# Designing a minibinder against a PadR-domain protein

The target was the transcription regulator PadR N-terminal domain-containing protein from Propionibacteriaceae.

Target sequence: MRKHVNLVVGYLHKVSFGSLYPALRRLLERGFICDCGTERPLLVGSRSRRIYHLTPSGEEYLAQQLATTDPSAWTDDFGVQFSLLGLTDTHNRLRILHGRREVTVSRLAMIDSWSLSGLDHYSQELVRHSRDVVAGELAWLDSVIAAEQSGIQQGE

Starting binder sequence: MTDEERRRRDHQLAIITRAAAVVMPPEDNARFVLRLRRRLERAGEERTDELLEAFNQGLVRYYLAGPDSFPFDDDDR

Predicted structure:
């Protein structure tokens, strides 16, 4: 639980503010997280840790941030965004997924445009591996988008 | 230089510039593009292909290893 809250706080920090500790203070002041006190250590010598929970207003704020995020920029946080997609509606999930797909296609096209002949063998292998990873993500996104679209046809 | 060579070089430049926008955050992208333009202005026509290839390789290395792998040195004095 503490690690999941830190991951969510990290994402809220990226979309809202600068360094971590001022961001935590601002989230507390706005009521998006609550300070649930200090968990007593179970073992002698263990360090006590602060426990924060995401409030209902924090969940609502996060859903709004997901609704307004620009999916056209490449981000290393997509795994976190994907894990939070349950907080928004199907229309916005598709917007985010399609945006990531378009960025992934652009990245694949970029890799395919490179001439590698001036690079050493291991750099060429690393580019080839990176291409395969990007292509794998594209295939995965296609499958997730198709599943989301099937849910629309069945629900709303 | 022939019209065909000019078109090929313009096409290569467009590819490098577009790829930099995909790979780099805005500050690094701006520095990369500015440096490329300044080096092309100084190099003259006979060295343009060599310079475009060097920047293409630099972009690939930036993608693989991050910003420290491309020299953003200041030699436009």
């Amino acid at each position: 639980m503490r690690k999941h809250v830190n991951l969510v706080v990290g994402y809220l920090h990226k979309v809202s503010f600068g360094s971590l500790y001022p961001a935590l203070r601002r989230l507390l002041e706005r009521g998006f997280i609550c300070d649930c006190g200090t968990e007593r250590p179970l073992l002698v010598g263990s360090r006590s840790r602060r426990i924060y929970h995401l409030t209902p207003s924090g969940e609502e704020y996060l859903a709004q941030q997901l609704a307004t995020t620009d999916p056209s920029a490449w981000t290393d946080d997509f795994g976190v965004q994907f894990s939070l997609l349950g907080l928004t509606d199907t229309h916005n999930r598709l917007r985010i997924l399609h945006g990531r797909r378009e960025v992934t296609v652009s990245r694949l096209a970029m890799i395919d445009s490179w001439s590698l002949s001036g690079l050493d063998h291991y750099s060429q292998e690393l580019v080839r591996h990176s291409r395969d990873v990007v292509a794998g993500e594209l295939a995965w996104l296609d499958s997730v988008i198709a599943a989301e679209q099937s849910g629309i046809q069945q629900g709303e | 230089m022939t019209d065909e060579e000019r078109r090929r070089r313009d096409h290569q430049l467009a590819i490098i510039t577009r790829a930099a926008a995909v790979v780099m955050p805005p500050e690094d992208n701006a520095r990369f593009v500015l440096r490329l333009r300044r080096r092309l202005e100084r190099a003259g026509e006979e060295r343009t292909d060599e310079l475009l290839e060097a920047f293409n390789q630099g972009l690939v290395r930036y993608y693989l290893a991050g910003p420290d792998s491309f020299p953003f040195d200041d030699d436009d004095r």

However plausible they seem, all the structures and binding effects described here were computed, not measured.

## The binder's first and third helices

The first mutant changed the binder's isoleucine 15 to leucine, valine 23 to threonine and arginine 61 to glutamate. Judged against the parent, meaning the best design so far, the predicted effect was a reduction in binding. Positions 15 and 23 lay in helix 1 and position 61 in helix 3. Neither design could be placed reliably on the target, so contacts offered no explanation, and the starting sequence remained the parent.

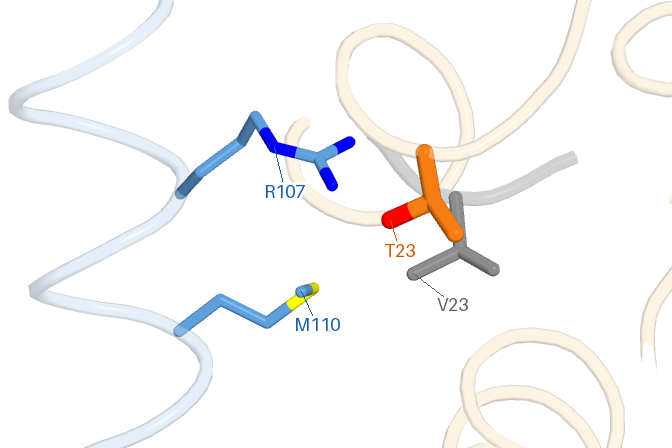
Valine 23 to threonine is shown with target Arg107 and Met110, with the old side chain gray, the new one orange and target residues blue. Throughout, dashed lines are the polar contacts of just the one model drawn; the text follows the consensus of the predictions, so the two can differ.

Changing tyrosine 63 to serine in helix 3 produced looser predicted binding than the parent's. Serine kept a hydroxyl group but gave up the aromatic ring. With both complexes uncertain, the loss could not be traced to a contact, and Tyr63 stayed.

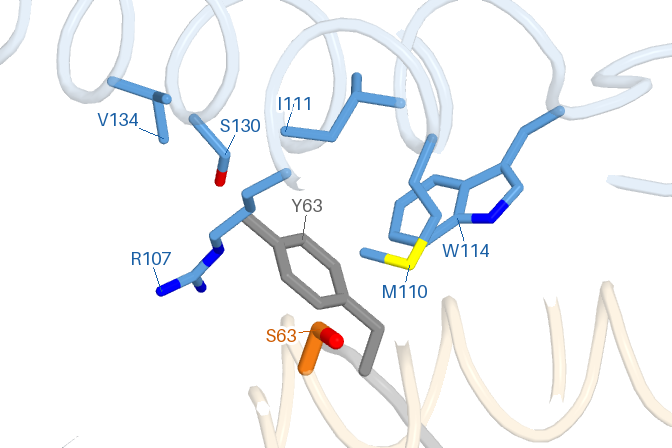
Tyrosine 63 to serine is shown with target Met110, Trp114 and Ser130.

## The surface from target Met110 to Leu119

Alanine 19 to asparagine, in helix 1, was predicted to make binding much stronger. The binder now took up a defined position, with Asn19 lying against target Met110 and hydrogen bonding to target Ser113. An amide offers polar groups that alanine's methyl lacks, which may have helped settle the helix on this partly polar surface. This mutant became the parent.

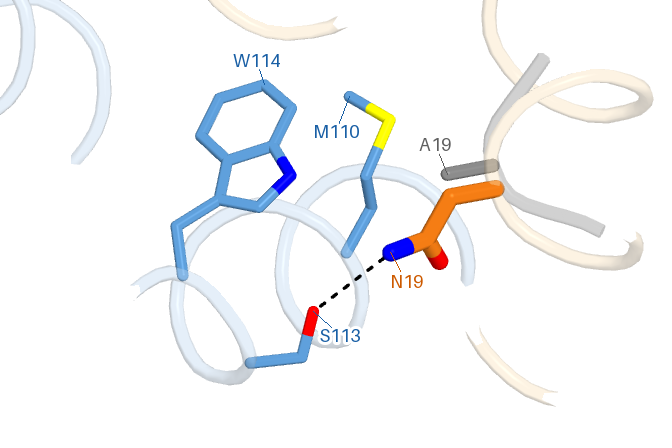
Alanine 19 to asparagine is shown with target Met110, Ser113 and Trp114.

Upon substitution of valine 22 to tyrosine and valine 60 to methionine, the modelled complex formed more readily. In helix 1, Val22 had touched target Ser106, Arg107 and Met110. Tyr22 kept those contacts and reached target Trp74 and Val103 as well, although its backbone no longer hydrogen bonded to Arg107. In helix 3, Met60 met target Trp114 and Leu119, as valine had.

The binder also shifted. Its Asn19 lost the bond to target Ser113, and its Tyr63 left target Met110 and Ile111. Binder Asn56 now bonded to Ser113 and, through its backbone, to Trp114, while binder Gln57 bonded to the backbone of target Ser115. The broad tyrosine ring and these new bonds plausibly contributed, but neither substitution could be credited alone. Both were carried forward.

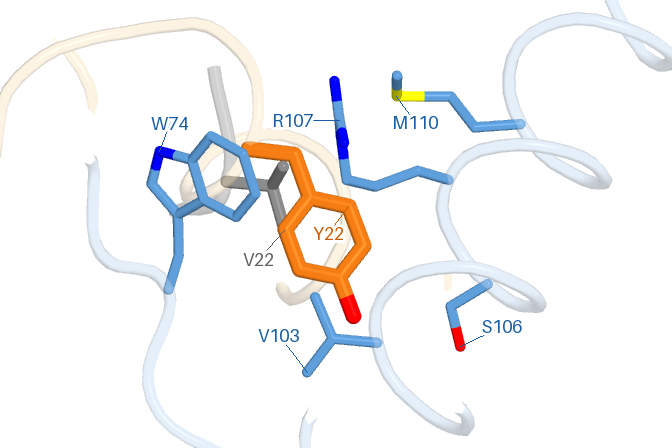
Valine 22 to tyrosine is shown with target Trp74, Val103, Ser106, Arg107 and Met110, with the old binder laid onto the new pose.

The next mutant combined asparagine 29 to serine, leucine 64 to valine and serine 69 to glycine, and its predicted binding was better than the parent's. Position 29 in helix 2 and position 69 in a loop made no lasting target contact before or after. In helix 3, Leu64 had touched target Leu119, Leu126 and Val127, whereas Val64 touched Leu119 and Ser123. Binder Met60 gained contact with target Ser115 and Leu116. The shorter valine may have let the helix sit closer to this target loop, though the other substitutions could have acted indirectly. All three entered the parent.

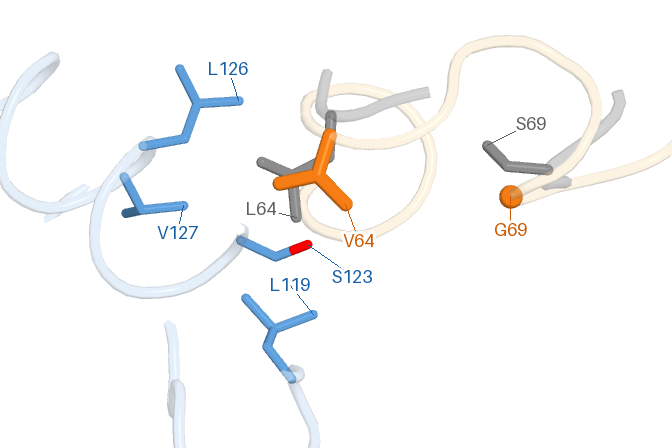
Leucine 64 to valine and serine 69 to glycine are shown with target Leu119, Ser123, Leu126 and Val127.

## Helix 1 and its neighbors at the interface

Given tyrosine 22 to glutamate, asparagine 56 to valine and methionine 60 to tyrosine, the mutant was expected to fall far short of the parent in binding. No reliable complex emerged. Glutamate put a charge where the ring had met target Trp74 and Val103, valine had no side-chain group to bond with target Ser113, and tyrosine was stiffer and bulkier than Met60. Any of these could have been responsible, and none was kept.

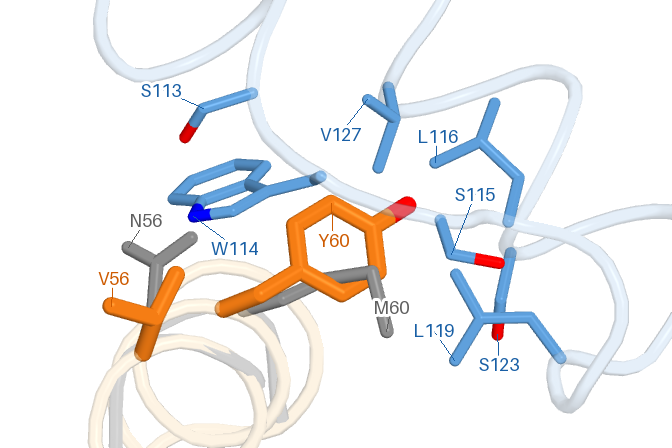
Methionine 60 to tyrosine and asparagine 56 to valine are shown with target Ser113 to Leu116 and Leu119, with the mutant laid onto the parent's pose.

The predicted effect of arginine 18 to glutamate with asparagine 19 to glutamine was a large reduction in binding. Arg18 had rested on target Ser106, whereas Glu18 touched Val103. Gln19 kept the contact with target Met110 and hydrogen bonded to Ser106. Helix 3 gained contacts too, but binder Tyr22 lost target Val103 and Ser106, and binder Gln57 no longer lay against target Ser115. The new hydrogen bonds apparently did not repay the disturbed packing or the charge reversal, and the parent was retained.

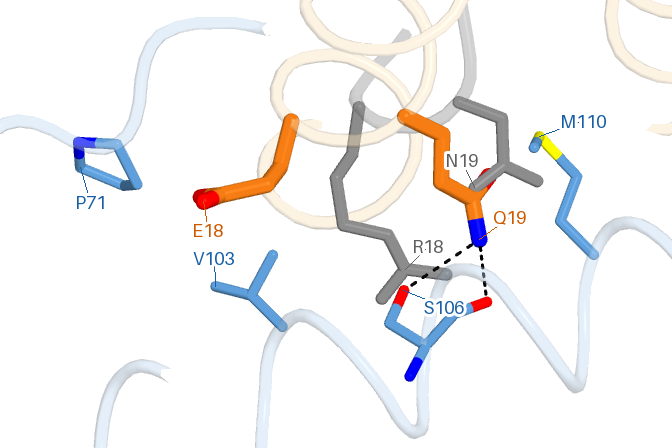
Asparagine 19 to glutamine and arginine 18 to glutamate are shown with target Val103, Ser106 and Met110.

Arginine 18 to leucine together with tyrosine 22 to arginine produced far looser computed binding, and both were discarded. The binder's position became uncertain. Arg22 would have brought a positive charge near target Arg107 while removing the ring that spanned the surface from Trp74 to Met110. That was a plausible cause, but the loss of Arg18 from target Ser106 could not be excluded.

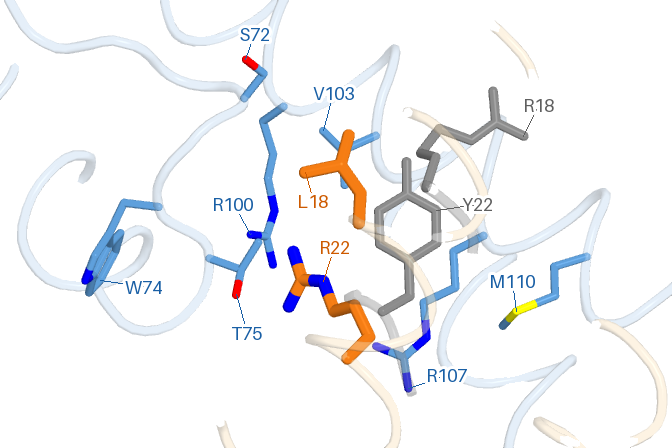
Tyrosine 22 to arginine and arginine 18 to leucine are shown with target Trp74, Val103, Arg107 and Met110.

## Helix 3 along target Ser113 to Ser123

Asparagine 56 to tyrosine with methionine 60 to asparagine would, on this prediction, make binding much weaker. The mutant had no dependable placement and was dropped. A large ring replaced the small amide bonded to target Ser113, and a short polar group replaced the methionine among target Trp114, Leu116 and Leu119. Each position had probably received chemistry ill suited to its surroundings.

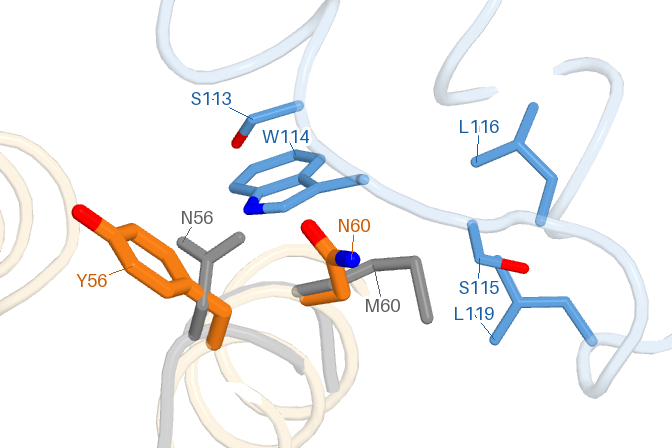
Methionine 60 to asparagine and asparagine 56 to tyrosine are shown with target Ser113 to Leu116 and Leu119, with the mutant laid onto the parent's pose.

Upon substitution of asparagine 56 to glutamine alone, the complex was predicted to form less readily. Gln56 kept the backbone hydrogen bond to target Trp114 but lost the bond to Ser113. The two side chains differ by only one methylene group, which suggested that the amide's reach mattered as well as its polarity. Asn56 was retained.

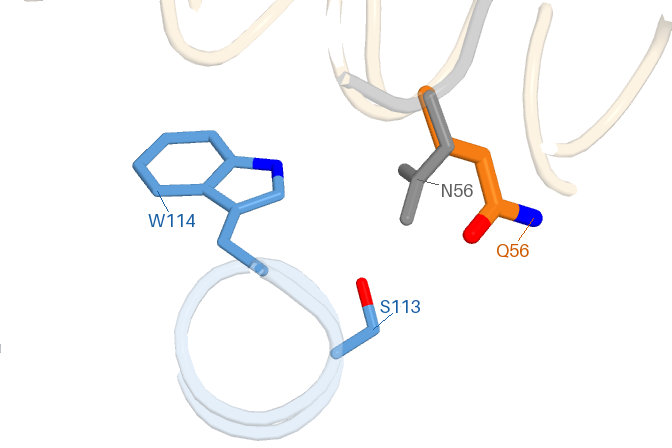
Asparagine 56 to glutamine is shown with target Ser113 and Trp114.

With arginine 18 to serine, asparagine 56 to leucine and glutamine 57 to valine, the mutant performed far worse than the parent in predicted binding. It could not be positioned with confidence. Leucine and valine side chains could not reproduce the hydrogen bonds to target Ser113 and the Ser115 backbone, and serine had much less reach than Arg18 toward target Ser106. The individual costs were unknown, and the parent stood.

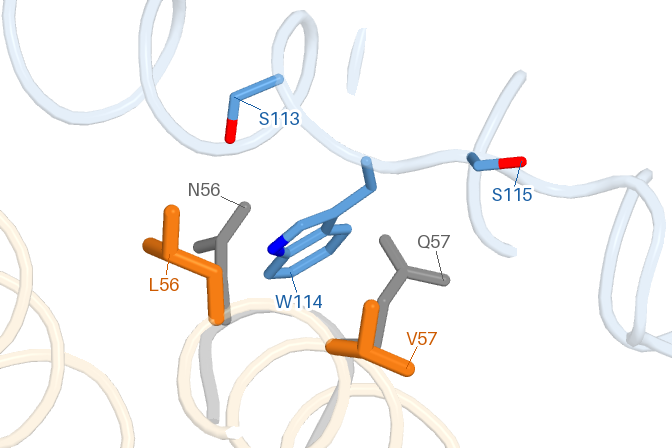
Glutamine 57 to valine and asparagine 56 to leucine are shown with target Ser113, Trp114 and Ser115, with the mutant laid onto the parent's pose.

Given valine 64 to alanine, the mutant was expected to fall short of the parent. Ala64 still touched target Leu119 but no longer reached Ser123. Binder Gln57 also lost its bond to target Ser115, and binder Met60 lost contact with the same residue. Since the earlier move from leucine to valine had accompanied a gain, an intermediate size seemed to suit this position. Val64 stayed.

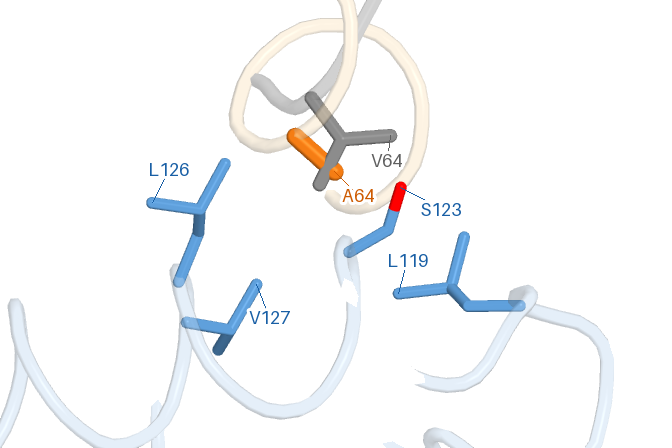
Valine 64 to alanine is shown with target Leu119, Ser123, Leu126 and Val127.

## Around target Trp114 and across both helices

The effect of tyrosine 63 to leucine, judged against the parent, was a large reduction in predicted binding. Tyr63 had lain against target Trp114 and Ser130 and hydrogen bonded to the latter, whereas Leu63 kept only Trp114. Binder Tyr22 also lost target Val103 and Met110, and binder Met60 lost target Ser115. The long, hydroxyl-tipped ring therefore seemed to steady the wider interface, and it was kept.

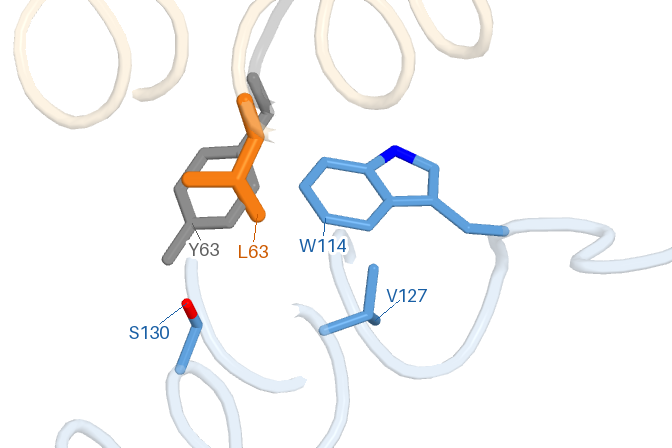
Tyrosine 63 to leucine is shown with target Trp114, Val127 and Ser130.

Asparagine 19 to aspartate and asparagine 56 to aspartate together produced looser modelled binding. Asp19 still rested on target Met110, but Asp56 only grazed Ser113 and Trp114, without the former hydrogen bonds. Binder Gln57 lost its packing against target Ser115, while binder Val23 and Tyr63 gained target Trp114 and Ile111, respectively. Aspartate resembles asparagine in shape, but its charged side chain cannot donate a hydrogen bond, which may have mattered at position 56. Both asparagines remained.

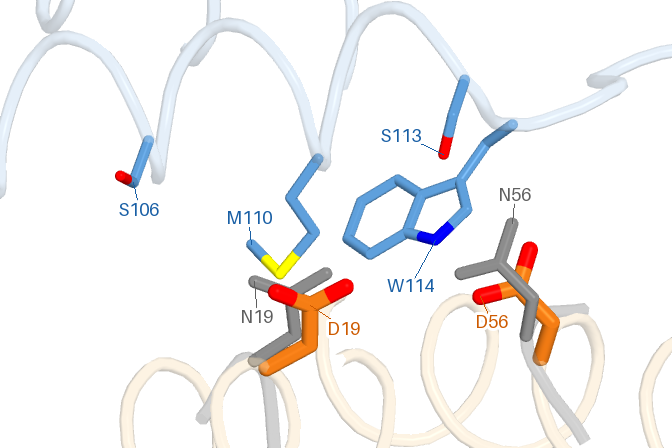
Asparagine 56 to aspartate and asparagine 19 to aspartate are shown with target Met110, Ser113 and Trp114.

Leucine 59 to phenylalanine was predicted to make binding much weaker. Leu59, in helix 3, had only brushed target Trp114, and with phenylalanine no reliable complex was found. The old contact did not explain so large a loss, although the ring may have crowded the interface or the binder's own core. Leucine was retained.

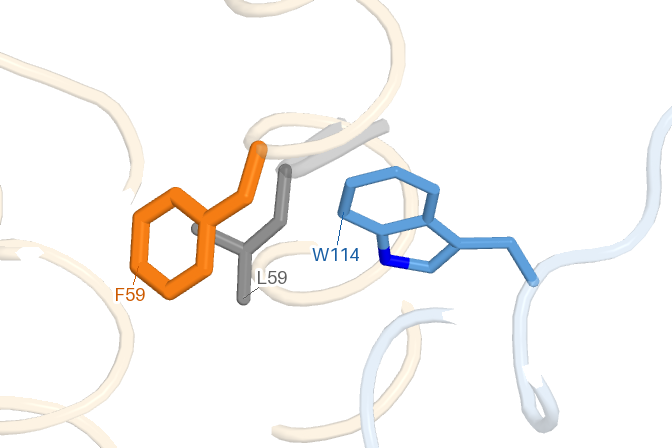
Leucine 59 to phenylalanine is shown with target Trp114.

Upon substitution of tyrosine 22 to threonine and tyrosine 63 to phenylalanine, the modelled complex formed much less readily. Thr22 touched target Trp74 and hydrogen bonded to Arg107, but gave up Val103, Ser106 and Met110. Phe63 kept target Trp114 and Ser130 and added Val127, yet had no hydroxyl to bond with Ser130. Binder Gln57 lost its bond to target Ser115, and binder Met60 lost its contact there. Both the smaller footprint and the missing hydroxyl may have contributed, and the tyrosines stayed.

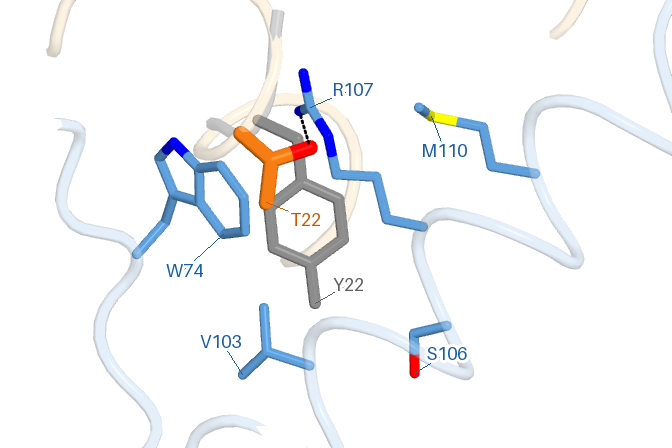
Tyrosine 22 to threonine is shown with target Trp74, Val103, Ser106, Arg107 and Met110.

A mutant carrying asparagine 56 to phenylalanine, tyrosine 63 to leucine and valine 64 to leucine performed far worse than the parent in the prediction. It had no well-defined position and was set aside. Leu63 alone had already been costly, and Phe56 removed the amide that bonded to target Ser113. Leu64 had been tolerated in earlier parents, so it was the least likely cause.

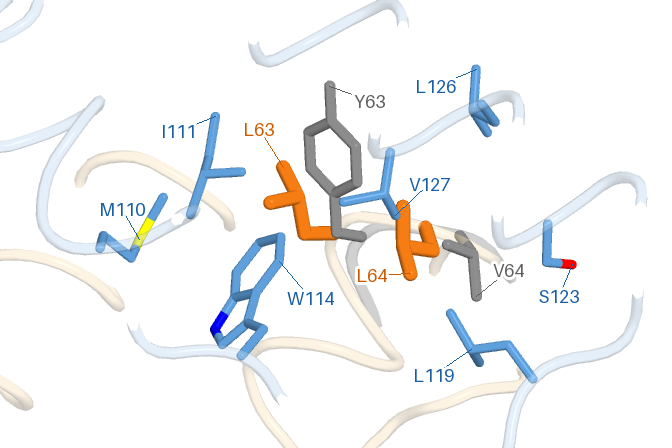
Valine 64 to leucine and tyrosine 63 to leucine are shown with target Trp114, Leu119, Ser123 and Val127, with the mutant laid onto the parent's pose.

Given arginine 18 to glycine, glutamine 57 to tyrosine and methionine 60 to proline, the mutant was expected to fall far short of the parent. Its placement was uncertain. The substitutions removed side chains that had met target Ser106, Ser115 and the patch around Leu119. Glycine and proline also tend to destabilize helices, so the fold itself may have suffered. None was adopted.

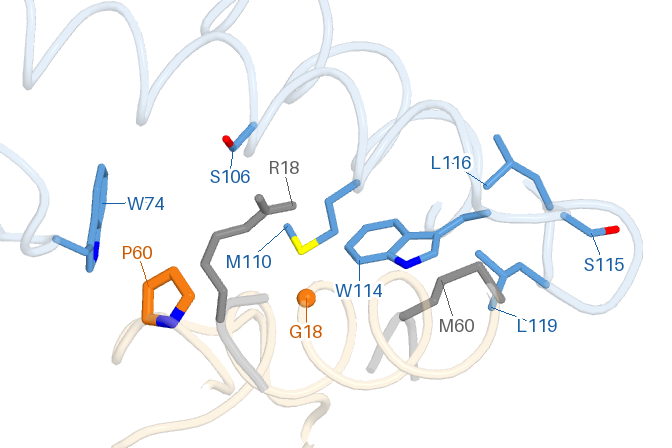
Methionine 60 to proline and arginine 18 to glycine are shown with target Ser106, Trp114, Leu116 and Leu119, with the mutant laid onto the parent's pose.

## The resulting design

The best design carried Asn19, Tyr22, Ser29, Met60, Val64 and Gly69 in place of the starting residues. Its predicted binding was far better than the starting design's, and its interface was modelled with confidence.

Final binder sequence: MTDEERRRRDHQLAIITRNAAYVMPPEDSARFVLRLRRRLERAGEERTDELLEAFNQGLMRYYVAGPDGFPFDDDDR

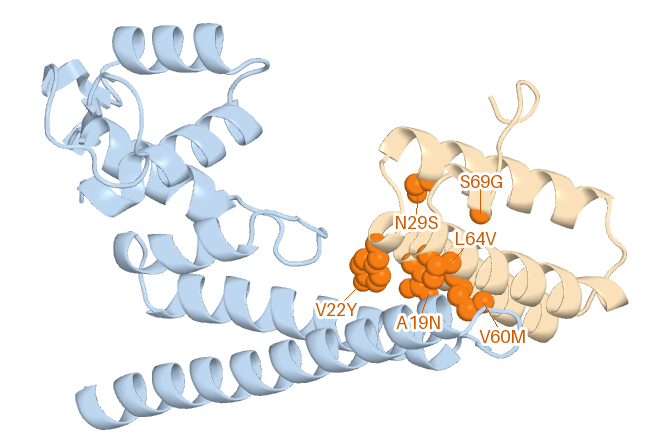
The whole final complex is shown with the target pale blue, the binder pale orange and the side chains that differ from the start as orange spheres.

## What the target wanted from a binder

The predictions favored an interface carried by two binder helices. On helix 1, they favored a broad aromatic Tyr22 across target Trp74, Val103, Ser106, Arg107 and Met110. Beside it, Asn19 and Val23 lay on target Met110, and Arg18 on target Ser106. Of these positions, only 19 was changed alone, and there the small amide was strongly preferred to alanine.

On helix 3, they favored neutral amides facing the target's polar groups, with the short Asn56 at Ser113 and Trp114 and the longer Gln57 at the Ser115 backbone. A flexible, nonpolar Met60 suited target Trp114, Leu116 and Leu119, and a medium-sized Val64 suited Leu119 and Ser123. Tyr63 supplied both a ring for target Trp114 and a hydroxyl for Ser130.

Single substitutions argued against lengthening Asn56, enlarging Leu59 to phenylalanine, removing the ring of Tyr63 or trimming Val64 to alanine. Combined substitutions argued, less decisively, against charged or small residues at position 22, nonpolar or acidic residues at 56, and replacement of Arg18, Gln57 or Met60. New hydrogen bonds were not enough to improve predicted binding when packing elsewhere was lost.